User: How can a nanobody grip a surface where aromatic side chains and exposed strand backbone lie among acidic residues? The target is a DNA mismatch repair protein from Microbacteriaceae, possibly just one domain of it.

Target: MSAIATNATRTREPFPDVVPGLQISPAAPGLWRVTRPQGAVLGHIEQRGVGAELRFGAKRLVAGGIRSIELGEFWSSRDAAEVFR

Starting nanobody: QVQLQESGGGLVQAGDSLRLSCAASGRTSDIYLMGWFRQAPGKEREFVAGILWNGDRTHYADFVKGRFTISRDNVKNTVYLQMNSLKPEDTAVYYCAAQTRSLASSSESYYDYWGQGTQVTVSS

In silico complex, binder last:
């Protein structure tokens, strides 16, 4: 599971898409870290809402990782990842 | 570029229906996605609904809860927002907007073109 994650708590789900040029790995429930294949951390994707209201926010790390800026809210995990490419 | 013109706003009573239209003109082949936003006095503008210009995918804000339906007429280059079961809190200026970037987003910063807005007022 992806199979695992329906438990309400600490389960981290794999990111549902493969996006060339990015590695996207679980950081917490509903949160994924976006990195380059060589390890540079670009930012995070977070799940917002459930069911028909499901959407994905993207945030880019700036200032050497000190803070993040909102890149937007997207209808799919795939589109949220695309803004990092 | 792209020009958007809303129509169909007005004064209605709670529980009524209203249909908004947004006619697109200009370089409409550049449009990827059309959306409706609304802004009530003193509030931030918020996403209502969106639809792919050349597809069947739609997306709705949480507060819509099945009351509104977005649709498209490719022949008329027009997008519609059918609003049913209207409530006083739906009172706002409704804006039509278009994205040309190939991303499906609810964030207003991705919308390059905007109409002037049409007032919807729902009395109790």
């Amino acid at each position: 599971m992806s199979a695992i994650a329906t438990n309400a708590t600490r389960t981290r789900e794999p990111f549902p898409d493969v996006v060339p040029g990015l590695q996207i790995s679980p950081a917490a429930p509903g949160l994924w870290r976006v990195t380059r294949p060589q390890g540079a951390v670009l930012g995070h994707i977070e799940q917002r809402g459930v069911g028909a209201e499901l959407r994905f926010g993207a945030k880019r790390l700036v200032a050497g990782g000190i803070r993040s800026i909102e890149l937007g809210e997207f209808w799919s995990s795939r589109d949220a990842a695309e803004v990092f490419r | 570029q792209v020009q958007l013109q809303e129509s169909g706003g007005g004064l209605v009573q709670a529980g009524d229906s209203l249909r908004l239209s947004c006619a697109a003109s200009g370089r409409t082949s550049d449009i990827y996605l059309m959306g409706w936003f609304r802004q009530a006095p003193g509030k931030e503008r918020e996403f209502v609904a969106g639809i792919l210009w050349n597809g069947d995918r739609t997306h709705y804000a949480d507060f819509v809860k099945g009351r509104f339906t977005i649709s498209r007429d490719n022949v008329k280059n027009t997008v519609y927002l059918q609003m049913n079961s209207l409530k006083p809190e739906d009172t706002a200026v409704y804006y039509c907007a278009a994205q040309t970037r190939s991303l499906a987003s609810s964030s207003e910063s991705y919308y390059d073109y905007w109409g002037q807005g049409t007032q919807v007022t729902v009395s109790s």

Advisor: It has to cover the nonpolar groups while leaving polar ones with hydrogen-bond partners or access to water. The structures and binding effects described here come from computation, not measurement. Numbering is sequential along each chain and follows no antibody scheme.

At the start, the binder's CDR3 loop hydrogen-bonds to the backbone of target L71, E73 and W75 and lies against target F74. Binder L33, F47, R57 and H59 gather around target W75. Binder D62 forms a salt bridge with target R55 but sits near the like-charged target E53.

User: What does the binder mutation Q99L do?

Advisor: Q99, in CDR3, has no lasting contact with the target. Predicted affinity increases, and this candidate becomes the baseline, the design that further mutations build on. Leucine makes no steady contact either, but binder L103 now reaches target V83, suggesting an indirect effect on how the loop sits.

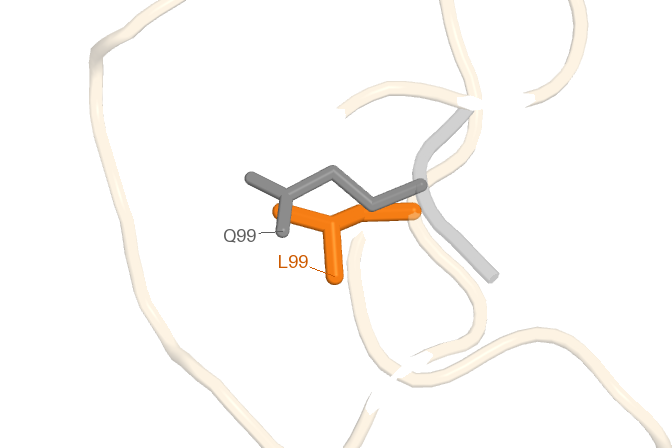
Q99L is shown with no target residue near enough to draw; in close-ups, old side chains are gray, new ones orange and target residues blue. Each close-up shows one of several predicted models, with close polar atoms joined by dashes; the discussion ignores those that don't recur across predictions.

User: What about G50D/L103F?

Advisor: G50, in CDR2, grazes target W75, while L103, in CDR3, rests against target F74, D79 and V83. Predicted affinity decreases sharply, and no reliable binding arrangement emerges. A carboxylate beside the tryptophan or a bulky ring at 103 could each be responsible.

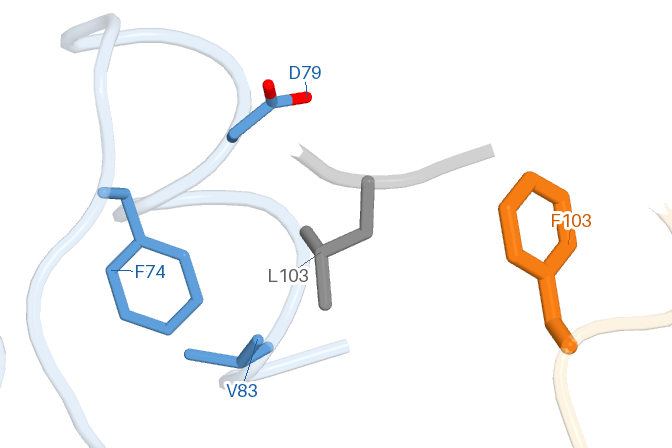
L103F is overlaid on the baseline pose with target F74, D79 and V83.

User: And L33R?

Advisor: L33, in CDR1, leans on target W75. There is a large decrease in predicted affinity, and the binder's placement becomes uncertain. A long, charged side chain may be hard to accommodate among the residues surrounding that ring.

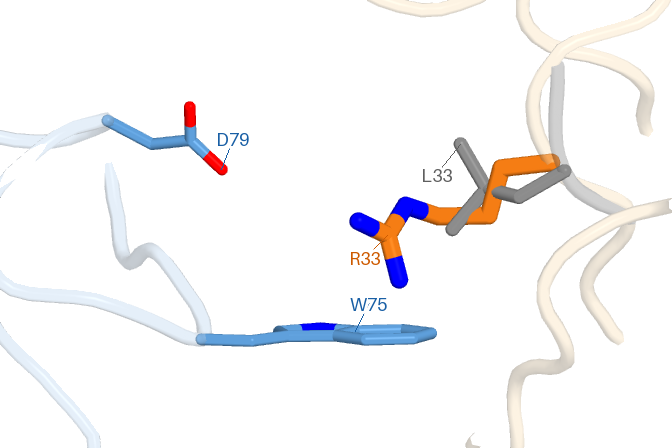
L33R is placed on the baseline pose beside target W75 and D79.

User: How does R101K fare?

Advisor: R101, in CDR3, only brushes target V83. Predicted affinity decreases steeply, with no dependable model of the complex. Lysine keeps the charge, so arginine's shape or hydrogen bonding may matter, but that light contact does not explain the loss.

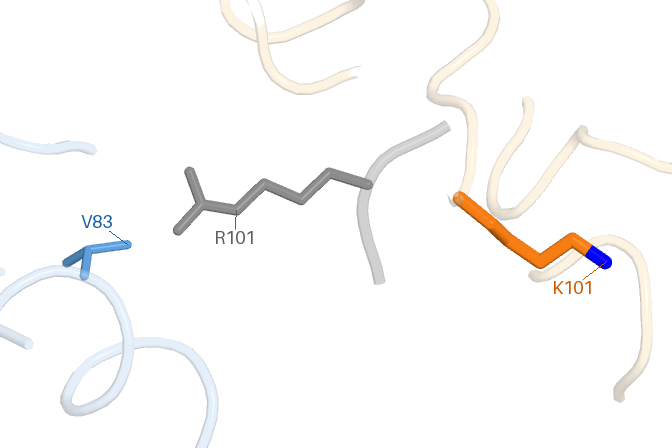
R101K is superimposed on the baseline pose near target V83.

User: What happens with L33F/G50S/Y110H?

Advisor: L33 and G50 adjoin target W75. Y110, in CDR3, hydrogen-bonds to the backbone of target L71 and covers target L71, F74 and V83. Predicted affinity decreases greatly. With the bound geometry unresolved, the loss cannot be assigned to any one mutation.

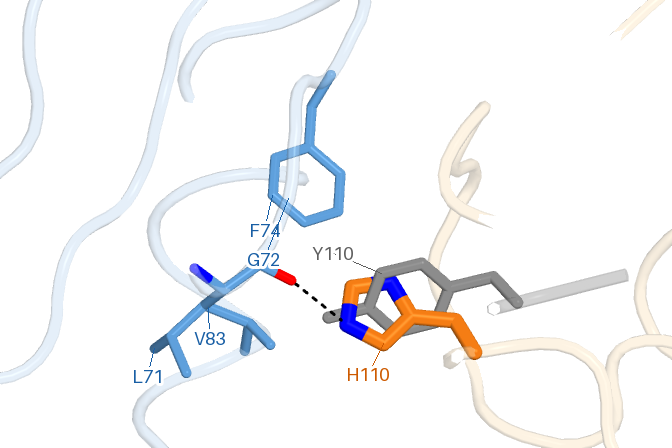
Y110H appears with target L71, G72, F74 and V83.

User: And L103V/S105Y?

Advisor: L103 sits on target F74, D79 and V83. S105, also in CDR3, touches target F74 and hydrogen-bonds to the backbone of target E73. The pair decreases predicted affinity severely and leaves the docking uncertain. Valine may reach too little of the patch, or tyrosine may crowd the strand.

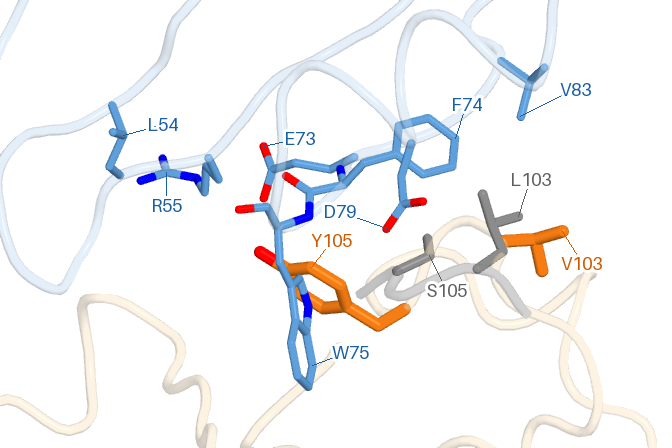
L103V/S105Y is overlaid on the baseline pose with target residues including E73, F74, D79 and V83.

User: What does H59S/A104W do?

Advisor: H59, in CDR2, and A104, in CDR3, both contact target W75, and the alanine's backbone hydrogen-bonds to target W75 and D79. Predicted affinity decreases markedly, without a trustworthy pose. Tryptophan may be too large for such a close backbone approach, though losing the histidine could also contribute.

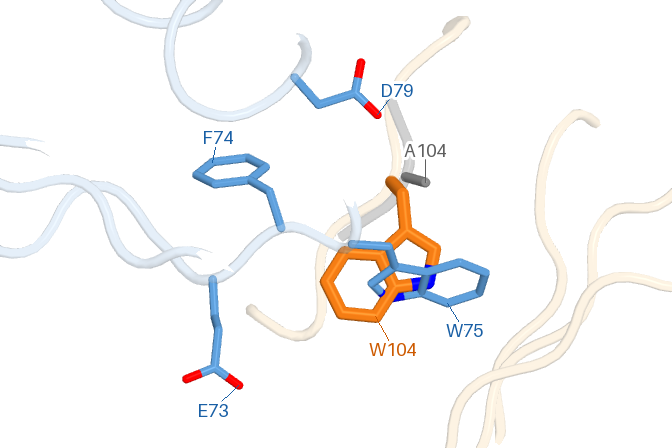
A104W is set on the baseline pose among target E73, F74, W75 and D79.

User: How about L52K/S106N?

Advisor: L52, in CDR2, has no stable target contact. S106, in CDR3, pairs backbone to backbone with target E73 and hydrogen-bonds to target W75. Predicted affinity increases, so both mutations join the baseline. N106 retains those bonds, K52 skims target W75, and binder H59 gains a hydrogen bond to the backbone of target L54. Added positive charge may suit this acidic site, but neither mutation is tested alone.

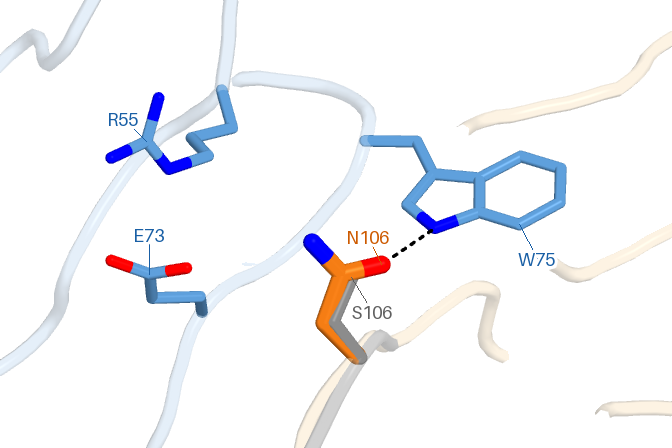
S106N is shown with target R55, E73 and W75.

User: What happens with L33Y/S109Q/Y110V?

Advisor: L33 contacts target W75, and S109, in CDR3, has no steady partner. Y110 covers target L71, F74 and V83 and bonds to the L71 backbone. This candidate increases predicted affinity and becomes the baseline.

Q109 hydrogen-bonds to the backbone of target E70 and lies against L71, V110 keeps only target F74, and Y33 just grazes target W75. Binder R101 gains bonds to the backbone of target E82 and V83, and binder F47 picks up contact with target W75. Binder R57 loses its packing on that ring, and the binder's H59 bond to target L54 and D62 salt bridge also go. The new CDR3 bonds may outweigh these losses, though the credit belongs to the set.

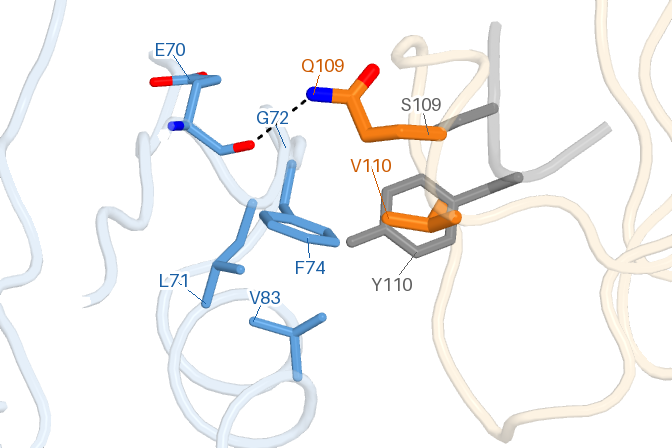
S109Q/Y110V appears with target E70, L71, G72, F74 and V83.

User: And R101K/S102I/S105L?

Advisor: R101 now bonds to the backbone of target E82, V83 and R85. Its neighbor S102 hydrogen-bonds to target R78, and S105 engages target E73 and F74. Predicted affinity decreases sharply, and the complex cannot be modelled with confidence. All three mutations alter hydrogen-bonding groups, and R101K is already damaging alone in an earlier baseline.

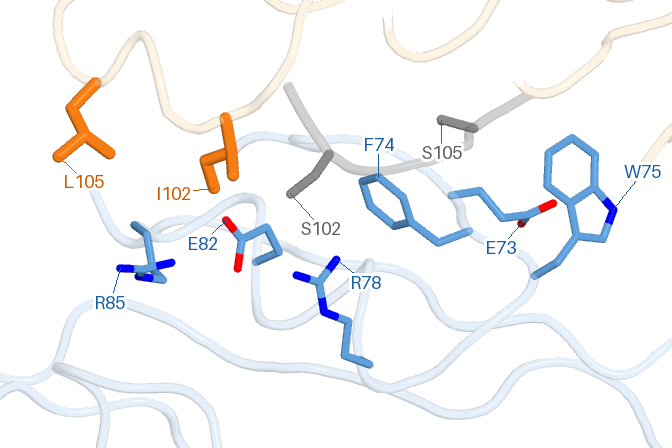
S102I/S105L is overlaid on the baseline pose with target residues including E73, F74 and R78.

User: What about Y33R/L103T?

Advisor: Y33 lightly touches target W75, while L103 now spans target F74, D79, E82 and V83. A large decrease in predicted affinity follows, with no settled pose. That fits the earlier result for arginine at 33, and the shorter, more polar threonine may also give up packing.

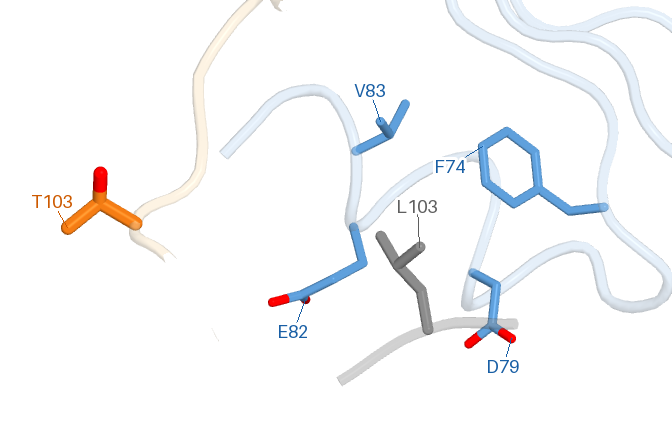
L103T is placed on the baseline pose with target F74, D79, E82 and V83.

User: How does A104S/S105P fare?

Advisor: A104 touches target W75 and bonds through its backbone to target D79, while S105 bonds to target E73 and touches F74. Predicted affinity decreases greatly, leaving the binding mode unclear. Proline removes both a hydroxyl and a backbone NH and restricts the loop, a plausible cause, although serine at 104 could contribute.

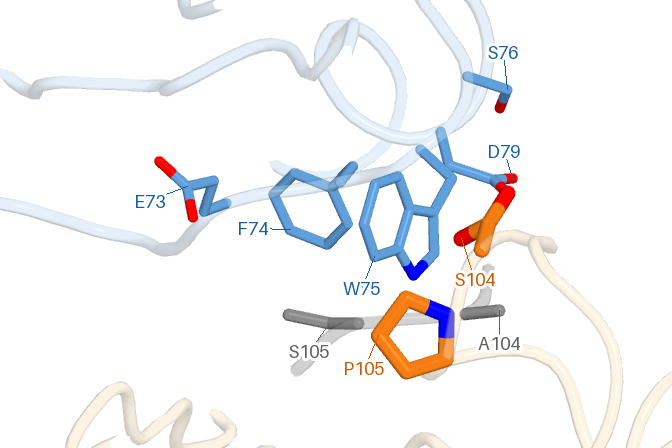
A104S/S105P is shown with target E73, F74, W75, S76 and D79.

User: What does L103M do?

Advisor: L103 lies against target F74, D79, E82 and V83. Predicted affinity is essentially unchanged, and the baseline keeps leucine. Methionine reaches the same residues, although binder R101 loses its hold on target V83. A flexible nonpolar chain of similar size seems an adequate substitute.

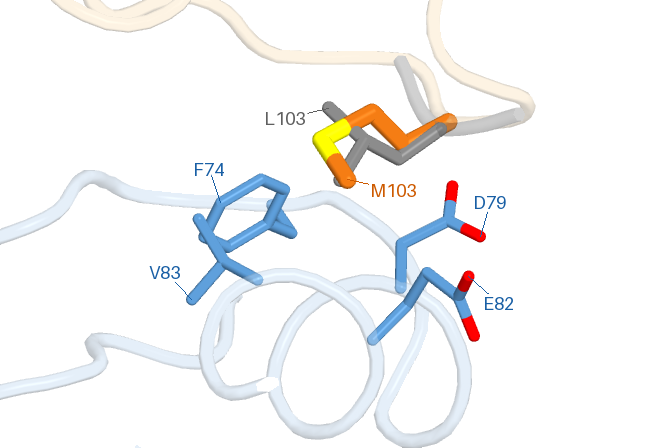
L103M appears beside target F74, D79, E82 and V83.

User: And L103S/Q109L?

Advisor: L103 covers that same patch, and Q109 bonds to the backbone of target E70 while touching L71. Predicted affinity decreases steeply, and no pose is convincing. Serine probably leaves the patch uncovered, and leucine's side chain cannot hydrogen-bond, so either could hurt.

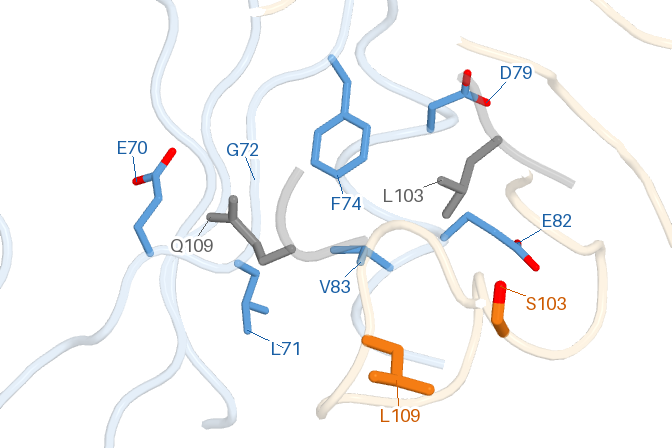
L103S/Q109L is superimposed on the baseline pose with target residues including E70, L71, F74 and V83.

User: What about S102E/Q109N?

Advisor: S102 bonds to target R78 through both backbone and side chain, and Q109 engages target E70 and L71. The decrease in predicted affinity is large. E102 loses the R78 bonds and merely brushes target D79. N109 keeps the E70 bond but loses the L71 packing, and binder L103 slips off target V83. Nearby target acids may repel glutamate, and asparagine may be too short to do both of glutamine's jobs.

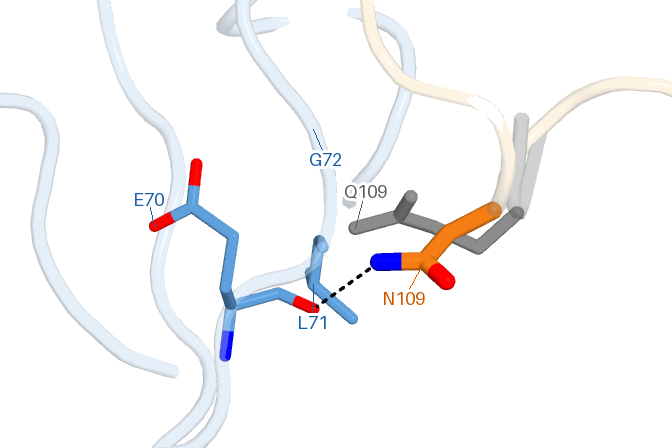
Q109N is shown with target E70, L71 and G72.

User: How does L103K/S105N fare?

Advisor: Both original residues touch target F74, with L103 also meeting the target helix and S105 bonding to the backbone of target E73. Predicted affinity decreases severely, with no reliable placement. Burying lysine's charge could be costly despite the nearby acids, but this pair cannot separate that from the change at 105.

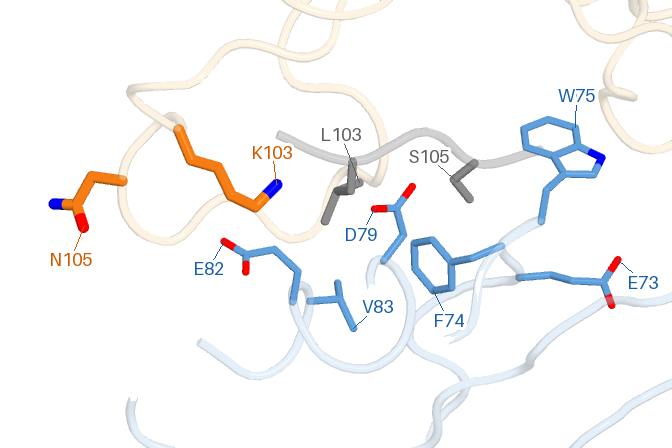
L103K/S105N is overlaid on the baseline pose with target E73, F74, W75, D79, E82 and V83.

User: And S105N by itself?

Advisor: S105 sits against target F74, bonded to the backbone of E73. Predicted affinity again decreases sharply and the pose is uncertain, so the previous loss need not come from lysine. Asparagine can also hydrogen-bond, which suggests that serine's small size and geometry matter here.

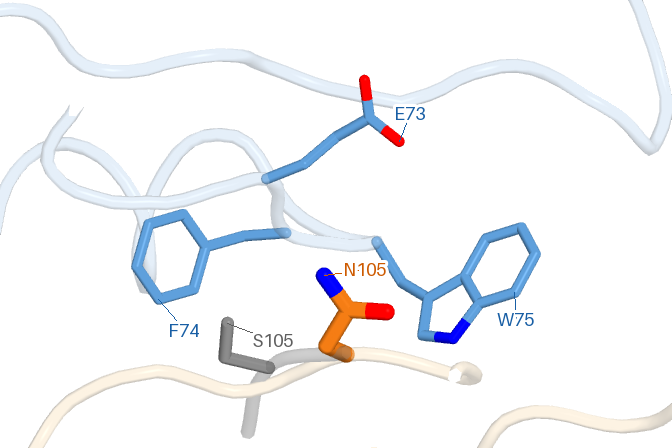
S105N appears with target E73, F74 and W75.

User: What happens with L103I/S107Q/Q109R?

Advisor: L103 spans target F74, D79, E82 and V83. S107, in CDR3, touches target G72 and bonds to the E73 backbone, and Q109 holds target E70 and L71. Together the mutations decrease predicted affinity greatly.

I103 loses target F74 and V83, Q107 touches target G72 and E73 without the hydrogen bond, and R109 only skims target E70 and L71. Binder N106 loses its bonds to target E73, and binder R101 its bond to target V83. The loop appears to sit less snugly, with no single cause identifiable.

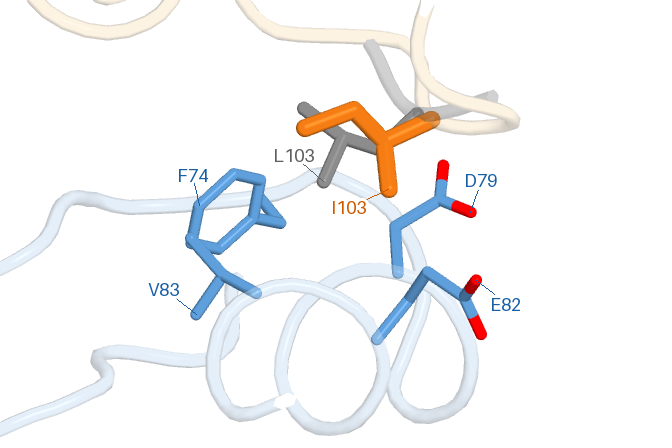
L103I is shown with target F74, D79, E82 and V83.

User: Which design comes out best overall?

Advisor: The one carrying L33Y/L52K/Q99L/S106N/S109Q/Y110V. Its predicted affinity is far higher than the starting nanobody's, and its interface is modelled with confidence.

Final nanobody: QVQLQESGGGLVQAGDSLRLSCAASGRTSDIYYMGWFRQAPGKEREFVAGIKWNGDRTHYADFVKGRFTISRDNVKNTVYLQMNSLKPEDTAVYYCAALTRSLASNSEQVYDYWGQGTQVTVSS

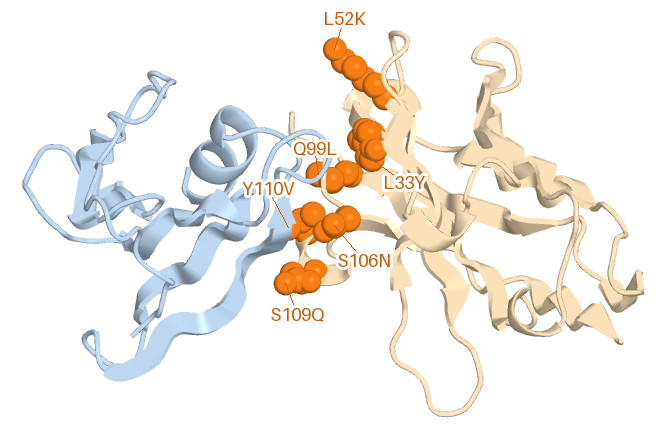
The whole final complex shows the target in pale blue and the binder in pale orange, with side chains that differ from the start as orange spheres.

User: So what does this target want from a binder?

Advisor: The predictions favor a CDR3 that hydrogen-bonds along the target strand from E70 to E73 while covering target F74, W75 and V83. On the helix side, they favor binder arginine at 101 for backbone bonds, serine at 102 for target R78, and leucine or methionine at 103 for packing. Along the strand, they favor small residues at 104, 105 and 107, with the clearest evidence for serine at 105. Binder N106, Q109 and V110 complete that stretch, though each is supported only in combination, while binder F47 and H59 flank target W75.

The predictions disfavor arginine at binder position 33, lysine at 101 and asparagine at 105. Combined mutations also caution against glutamate at 102, short, polar or beta-branched residues at 103, bulk at 104 or 105, and proline at 105. The gains arise mostly around the edges of this loop's central contacts, with residues 101 to 105 left intact.